Student: The target is a carrier domain-containing protein, and the site mixes greasy helix surfaces with charged side chains and an acidic loop. How does a nanobody cover the hydrocarbon while satisfying the polar groups beside it?

The target sequence is: MTTHELTTDALTAEVIALVQRTAPDLEGDIDADSSFEELGMDSLTRVDLLAAVEKNYSLSVPDETVAELLRVRDVVAFLATAKAEV

The starting nanobody is: QVQLVESGGGLVQAGDSLRLSCAASGRGADRYHKAWFRQAPGKEREFVAAILSLAGSTYYADSVRGRFTISKDNAKNTVNLRMNSLKSEDTAIYYCAAISVLNYNISDEEDAYDYWGQGTQVTVSS

Predicted structure:
Amino acid sequence: MTTHELTTDALTAEVIALVQRTAPDLEGDIDADSSFEELGMDSLTRVDLLAAVEKNYSLSVPDETVAELLRVRDVVAFLATAKAEV
Amino acid sequence: QVQLVESGGGLVQAGDSLRLSCAASGRGADRYHKAWFRQAPGKEREFVAAILSLAGSTYYADSVRGRFTISKDNAKNTVNLRMNSLKSEDTAIYYCAAISVLNYNISDEEDAYDYWGQGTQVTVSS
Repeated sequence: MTTHELTTDALTAEVIALVQRTAPDLEGDIDADSSFEELGMDSLTRVDLLAAVEKNYSLSVPDETVAELLRVRDVVAFLATAKAEV
Repeated sequence: QVQLVESGGGLVQAGDSLRLSCAASGRGADRYHKAWFRQAPGKEREFVAAILSLAGSTYYADSVRGRFTISKDNAKNTVNLRMNSLKSEDTAIYYCAAISVLNYNISDEEDAYDYWGQGTQVTVSS
């Protein structure tokens, strides 16, 4: 391993930070397995999260993909697959 | 383009502390993870420390862990390196570097980084 293995761990940390910034009132620790529904995120807050992801990574999330983003790890997996270029 | 400007270098005695700053500017500069590298005379540039753009998680080379602290100031868009218990071995040019969050990785290899500052000299006399 290099000095730091940063692939999935770094991206996961960044997505969690986006969730926390978008929904600062959420209680409890957030991890990769956290479900947005179980965290209590309403539909407006989920739209705000999506916009933050799109802005931070300079990409668009296809409408058909939005319904599949149910937990933190789903967002991470989408980003890892997308490999967006700016 | 992202521009990085280091400051805070100087001549100090072994055991002293010193604080380096890296000012980041340009379109999208806040969407870059930041790192410090250093290059001693006659040696290759080596990784020192890194900090994630949003999460703020920090990573350190073994040679500096416990002595150096990387931090960021989001309001000023700066990244700082506080260096305590300095040794003559820490004498080097210190470079700020930036890697796009789109690479998803922080790396200890200089080839991974997109932007570099011009460097600031730190000299530690014994």

Tutor: We can explore that through mutations, each round building on the baseline, the best design so far. Every structure and effect here is a computer prediction, not a measurement. Numbering runs sequentially along each chain, without an antibody scheme, and mutated residues always belong to the binder.

At the start, the binder's CDR1 loop reaches target E14, K55 and N56. CDR2 lies along the target helix from A10 to L18, while CDR3 meets target L6, T7, L11, Y57 and L79.

Student: What happens with R31→Q in CDR1, A55→M and G56→R in CDR2, and I106→W in CDR3?

Tutor: The variant is predicted to bind far worse, and no reliable pose emerges. A55 sits against target A13 and hydrogen-bonds to target E14 through its backbone, so methionine may crowd that spot. With four changes, that is only a guess.

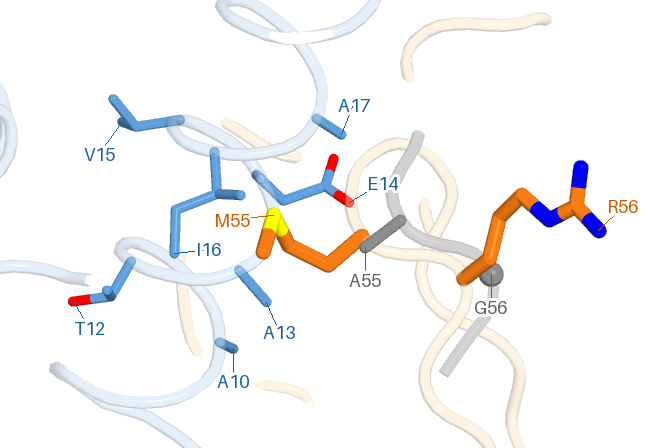
A55→M and G56→R near target A13 and E14, overlaid on the earlier pose, with old side chains gray, new ones orange and target residues blue. Dashes in these pictures mark polar contacts in a single prediction; the discussion ignores those that don't recur across predictions.

Student: And S53→Y in CDR2, with L102→N, Y104→W and D108→T in CDR3?

Tutor: These are predicted to weaken binding. W104 still covers target L11 and L79, but loses tyrosine's contact with target Y57 and its hydrogen bond to the target L79 backbone. N102 puts a polar amide against target Y57, which probably suits leucine better.

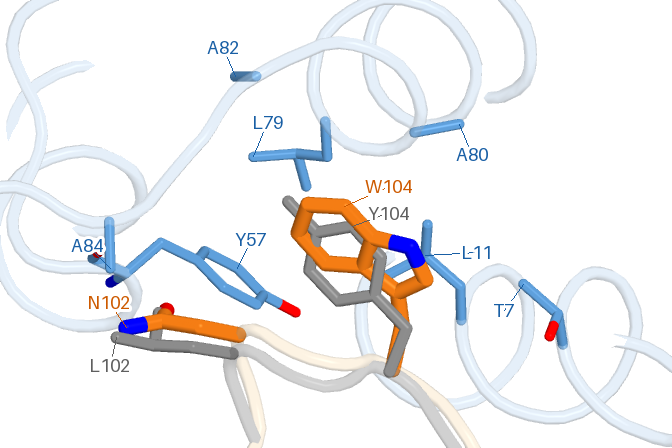
Y104→W and L102→N among target L11, Y57 and L79.

Student: Suppose CDR2 takes S53→R, L54→I, A55→G and G56→Q.

Tutor: Predicted binding is far worse, with no trustworthy placement. The backbones of L54 and A55 both hydrogen-bond to target E14. Branched isoleucine and flexible glycine could disturb that geometry.

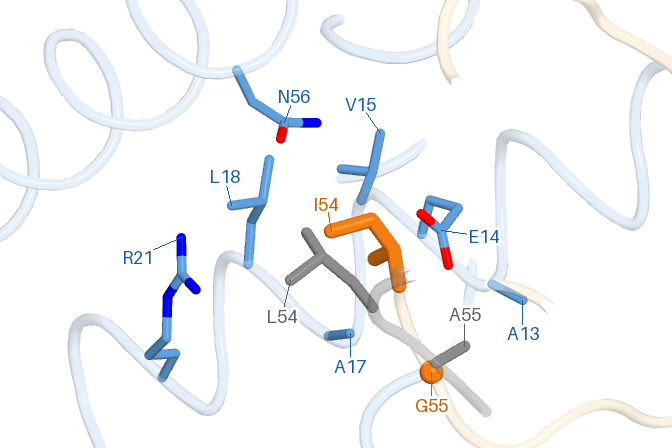
L54→I and A55→G near target E14 and L18, overlaid on the earlier pose.

Student: What about N105→G and D108→S in CDR3?

Tutor: This pair is predicted to bind better and becomes the baseline. G105 gives up asparagine's hydrogen bond to the target T7 backbone, and position 108 loses its faint target contacts. Elsewhere, R31 gains hydrogen bonds to target N56, and L52 settles against target E14 as L54 stops packing there. Glycine may let the loop relax, or removing a negative charge may help near an acidic target.

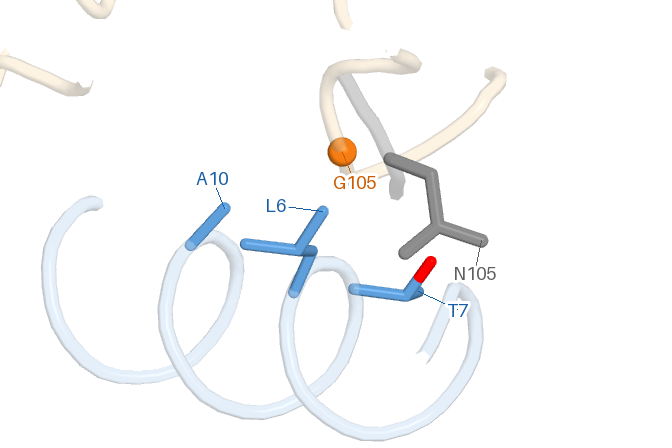
N105→G beside target L6, T7 and A10.

Student: Next come R31→Y, with V101→L, Y104→F and G105→E in CDR3.

Tutor: They are predicted to weaken binding greatly, leaving the pose uncertain. Tyrosine cannot copy R31's array of hydrogen-bond donors, and phenylalanine lacks the hydroxyl that Y104 offers the target L79 backbone. Either could contribute, as could the added acid.

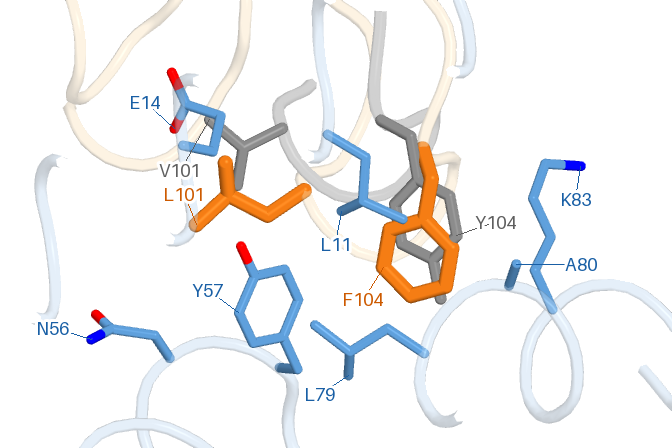
Y104→F and V101→L near target L11, Y57 and L79.

Student: How about S53→T and S57→G in CDR2, with N103→F and Y104→W in CDR3?

Tutor: That design is predicted to bind far worse and has no dependable pose. The serines only graze the target, whereas N103's backbone hydrogen-bonds to target K83 and Y104 lies among target L11, Y57 and L79. Two bulky neighbors may not fit there.

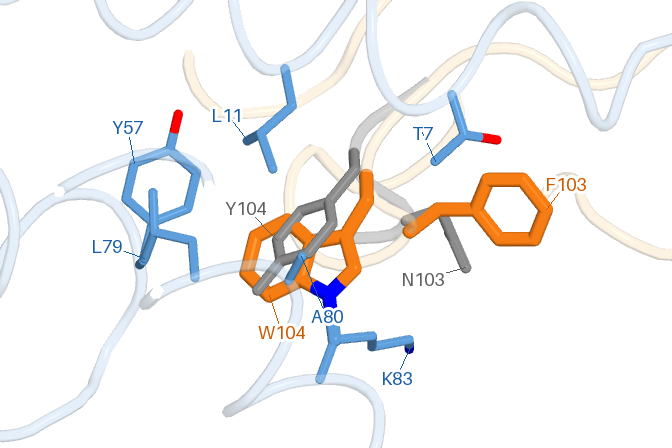
Y104→W and N103→F near target L11, L79 and K83.

Student: What do R31→N and G105→Y do?

Tutor: They are predicted to weaken binding. N31 keeps a hydrogen bond to the target N56 backbone but loses arginine's other contacts there. Y105 rests on target E5, T7 and T8, and the pose shifts: L52 and A55 stop packing against target E14, and N103 loses its bond to target K83. The ring's new contacts apparently don't compensate.

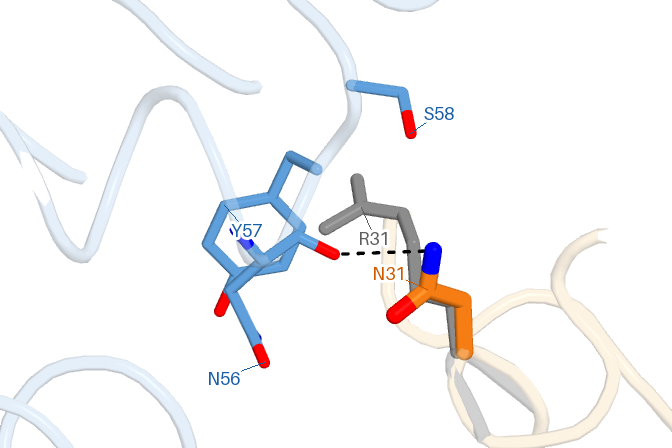
R31→N near target N56 and S58, with the old binder overlaid on the new pose.

Student: And L52→T in CDR2 with G105→D?

Tutor: The pair is predicted to bind far worse. T52 gains a hydrogen bond to target E14 but gives up leucine's packing on target A10 and E14, while R31 loses its bonds to target N56. D105 merely brushes target L6 and T7. Lost nonpolar cover and an acid near an acidic loop are both plausible costs.

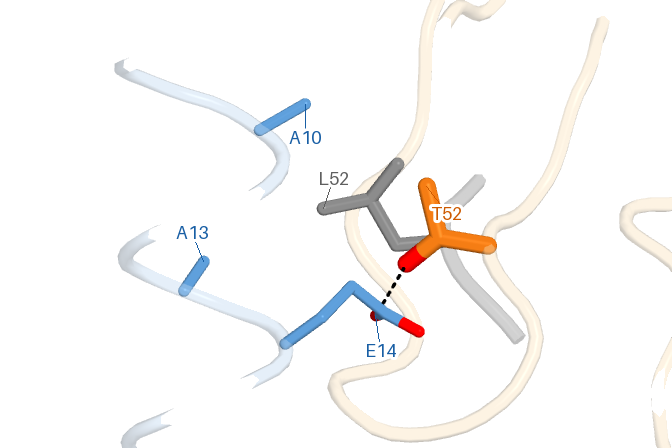
L52→T beside target A10, A13 and E14.

Student: Consider H33→S in CDR1, with N103→L, Y104→D and G105→P.

Tutor: Binding is predicted to be weaker. D104 forms a salt bridge with target K83 but abandons tyrosine's contacts with target L11, Y57 and L79. L103 takes over part of that surface, P105 meets target A10, and S33 hardly reaches target E14, where histidine packs. An exposed salt bridge competes with water, so it may repay little.

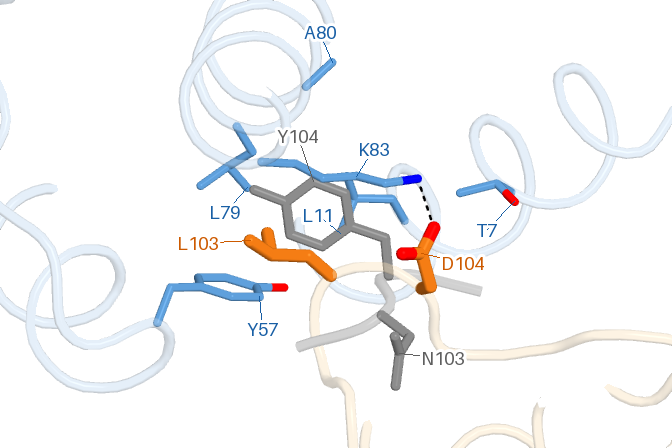
Y104→D and N103→L near target Y57, L79 and K83.

Student: What follows from R31→N, N103→R, Y104→T and I106→L?

Tutor: Together they are predicted to strengthen binding, and all four enter the baseline. The pose shifts, and CDR3 makes backbone-to-backbone hydrogen bonds: T104 with target A10 and L11, and L106 with target L6 and T7. L106 retains isoleucine's packing on target L6, now joined by binder F47 and Y59.

Replacing the large tyrosine may let the main chains approach, though no mutation is isolated. The gain comes despite N31 only skimming target N56 and R103 lying near the like charge of target K83.

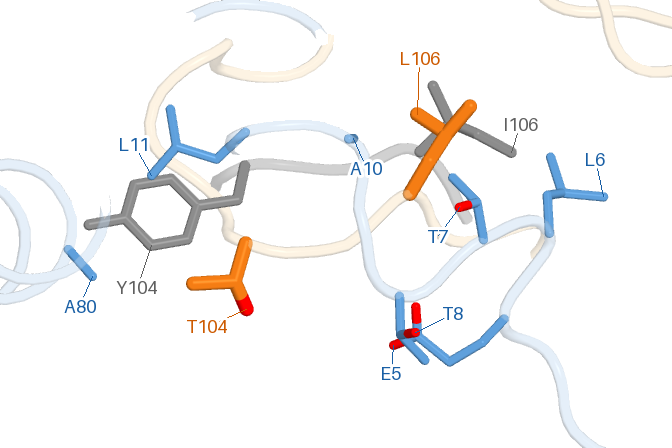
Y104→T and I106→L along target L6, T7, A10 and L11, with the old binder overlaid on the new pose.

Student: Now CDR3 takes L102→Y, L106→D, S108→A and E109→L.

Tutor: The result is predicted to bind far worse, without a credible pose. In the baseline, L106 covers target L6, while S108 and E109 hydrogen-bond to target H4. Aspartate suits a greasy partner poorly, and alanine and leucine have no side-chain groups for hydrogen bonding.

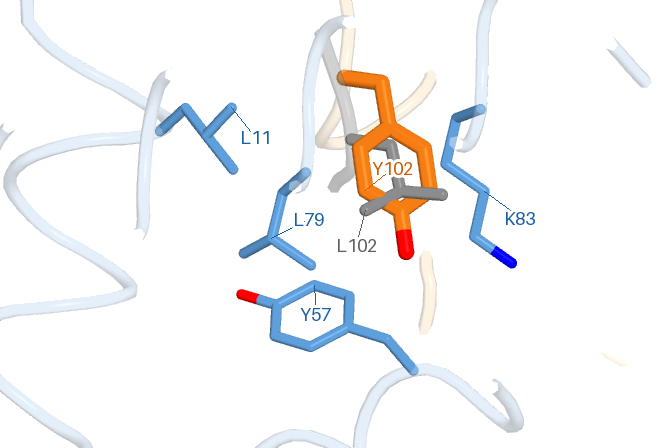
L102→Y near target Y57, L79 and K83.

Student: What about N31→S, L52→D, S53→G and L102→A?

Tutor: These are predicted to weaken binding sharply, and the placement is unresolved. L52 covers target A10, and L102 lies against target Y57, L79 and K83. Alanine would probably leave a gap, while aspartate would bring negative charge near target E14.

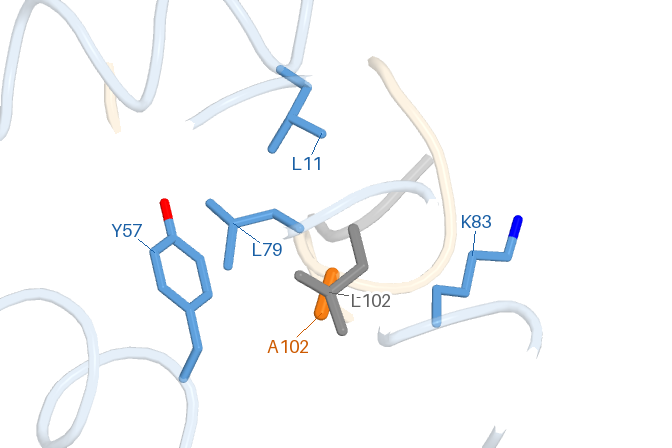
L102→A near target Y57, L79 and K83, overlaid on the earlier pose.

Student: And T104→H with E109→D?

Tutor: Predicted binding is about the same, so the baseline stays. H104 keeps the backbone bonds to target A10 and L11 and adds contact with target A80. D109 still touches target H4 but loses the hydrogen bond, and R103 leaves target K83. Main-chain bonding may explain why position 104 accepts either side chain.

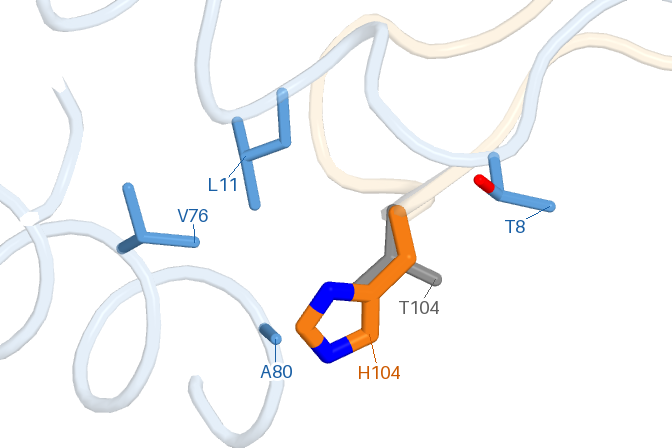
T104→H near target L11 and A80.

Student: What if CDR2 takes A55→Y and Y59→I?

Tutor: It is predicted to bind far worse, with no convincing pose. Tyrosine may be too large for alanine's place against target A13, and isoleucine may not reach target L6 and T7 as Y59 does.

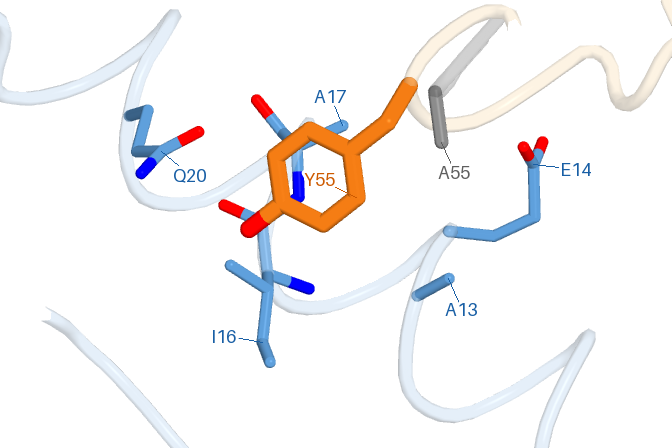
A55→Y near target A13, E14 and A17, overlaid on the earlier pose.

Student: How do L52→V, T104→I, L106→I and S108→Y fare?

Tutor: They are predicted to weaken binding severely, and no clear arrangement emerges. Positions 104, 106 and 108 all bond to the target's main chain, so altered shapes there, especially a ring replacing serine, could obstruct the approach. Valine also has less reach toward target A10.

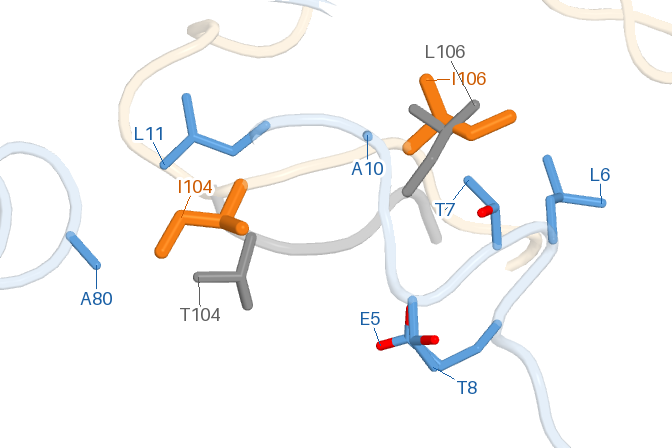
T104→I and L106→I near target L6, T7 and L11, overlaid on the earlier pose.

Student: Then N31→D and T104→N, with A50→P and L54→M in CDR2?

Tutor: This variant is predicted to bind far worse, its pose in doubt. A50 only grazes target L6, but proline could distort the strand supporting CDR2. Methionine may also fit target A17 and L18 less neatly than L54 does.

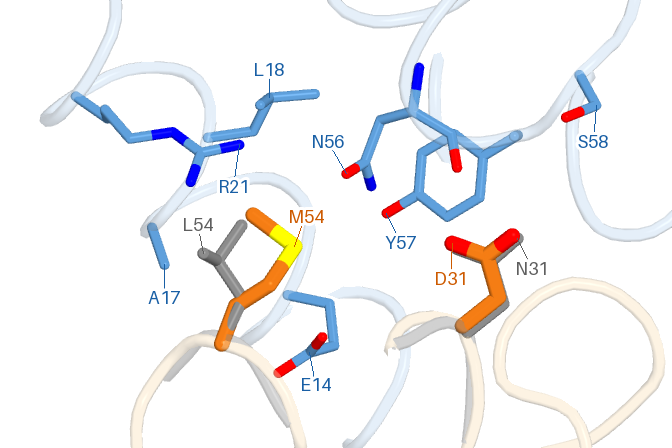
L54→M and N31→D near target A17, L18 and N56, overlaid on the earlier pose.

Student: What about H33→Q, A50→F, V101→T and L102→F?

Tutor: Predicted binding is much weaker, with no reliable docking. V101 and L102 both press on target Y57. Threonine adds a hydroxyl to that nonpolar contact, phenylalanine adds bulk, and glutamine replaces the ring lying on target E14. Their shares cannot be separated.

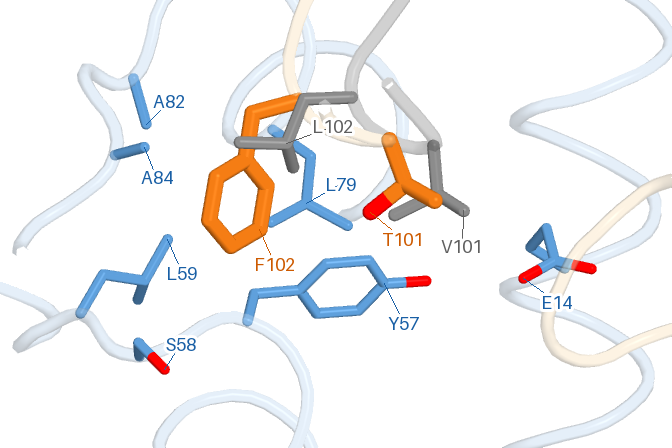
L102→F and V101→T near target Y57 and L79.

Student: And H33→Y, L52→Y, S53→Y and L102→M?

Tutor: The design is predicted to bind far worse and lacks a settled pose. Three tyrosines replace smaller residues around target A10 and E14, which could overfill that area. It says little about methionine alone against target Y57 and L79.

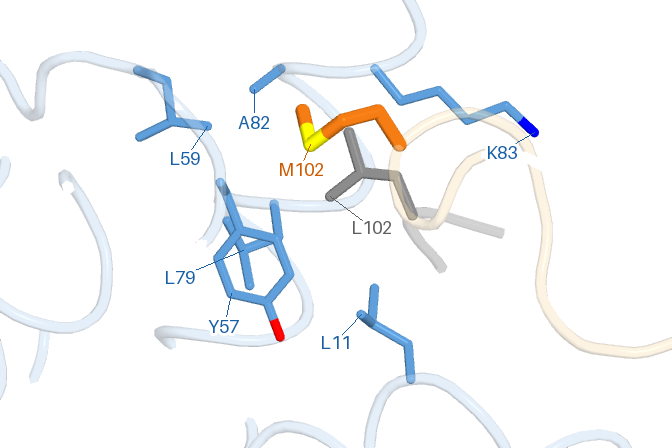
L102→M near target Y57, L79 and K83, overlaid on the earlier pose.

Student: What happens with L54→M, R103→Q, T104→F and S107→D?

Tutor: They are predicted to weaken binding greatly, and the pose is unreliable. Glutamine removes the like charge beside target K83, but aspartate cannot replace S107 as a hydrogen-bond donor to the target H4 backbone. Phenylalanine could also hinder the backbone bonding at 104.

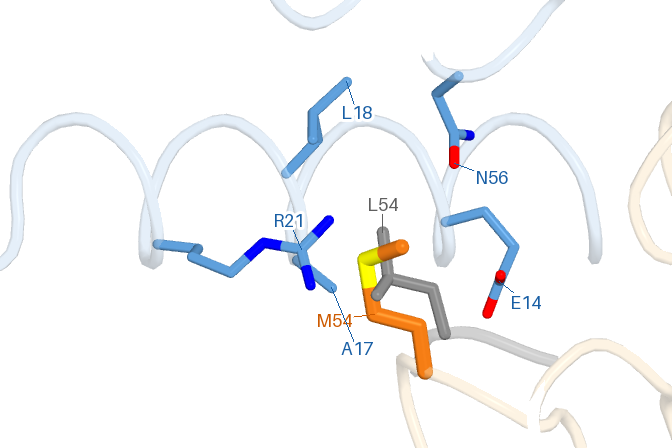
L54→M near target E14, A17 and L18.

Student: Which design is best overall, and what does this target want?

Tutor: The best carries R31→N, N103→R, Y104→T, N105→G, I106→L and D108→S. It is predicted to bind far better than the start, with moderate confidence in the interface.

Its sequence is: QVQLVESGGGLVQAGDSLRLSCAASGRGADNYHKAWFRQAPGKEREFVAAILSLAGSTYYADSVRGRFTISKDNAKNTVNLRMNSLKSEDTAIYYCAAISVLRTGLSSEEDAYDYWGQGTQVTVSS

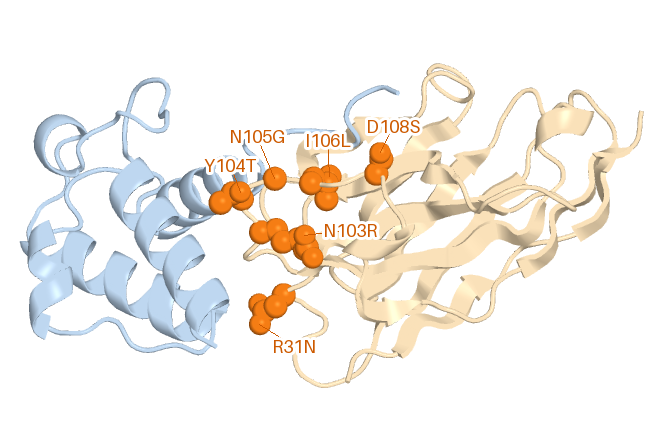
The whole final complex, with the target pale blue, the binder pale orange and side chains that differ from the start as orange spheres.

Tutor: The predictions favor a CDR3 whose backbone bonds to the target's stretch from H4 to L11, with threonine or histidine at 104, glycine at 105 and serines at 107 and 108. They favor nonpolar cover from V101 and L102 on target Y57, with L102 also reaching target L79, and from F47, Y59 and L106 on target L6. On the helix, they favor L52 against target A10, L54 against target A17 and L18, and a small A55, with the backbones of 54 and 55 bonding to target E14.

They disfavor designs that crowd CDR2 with bulky residues, put acids at 105 to 107, or swap the packing leucines for polar groups. Because mutations always come in groups, these preferences are firmer for combinations than for any single position.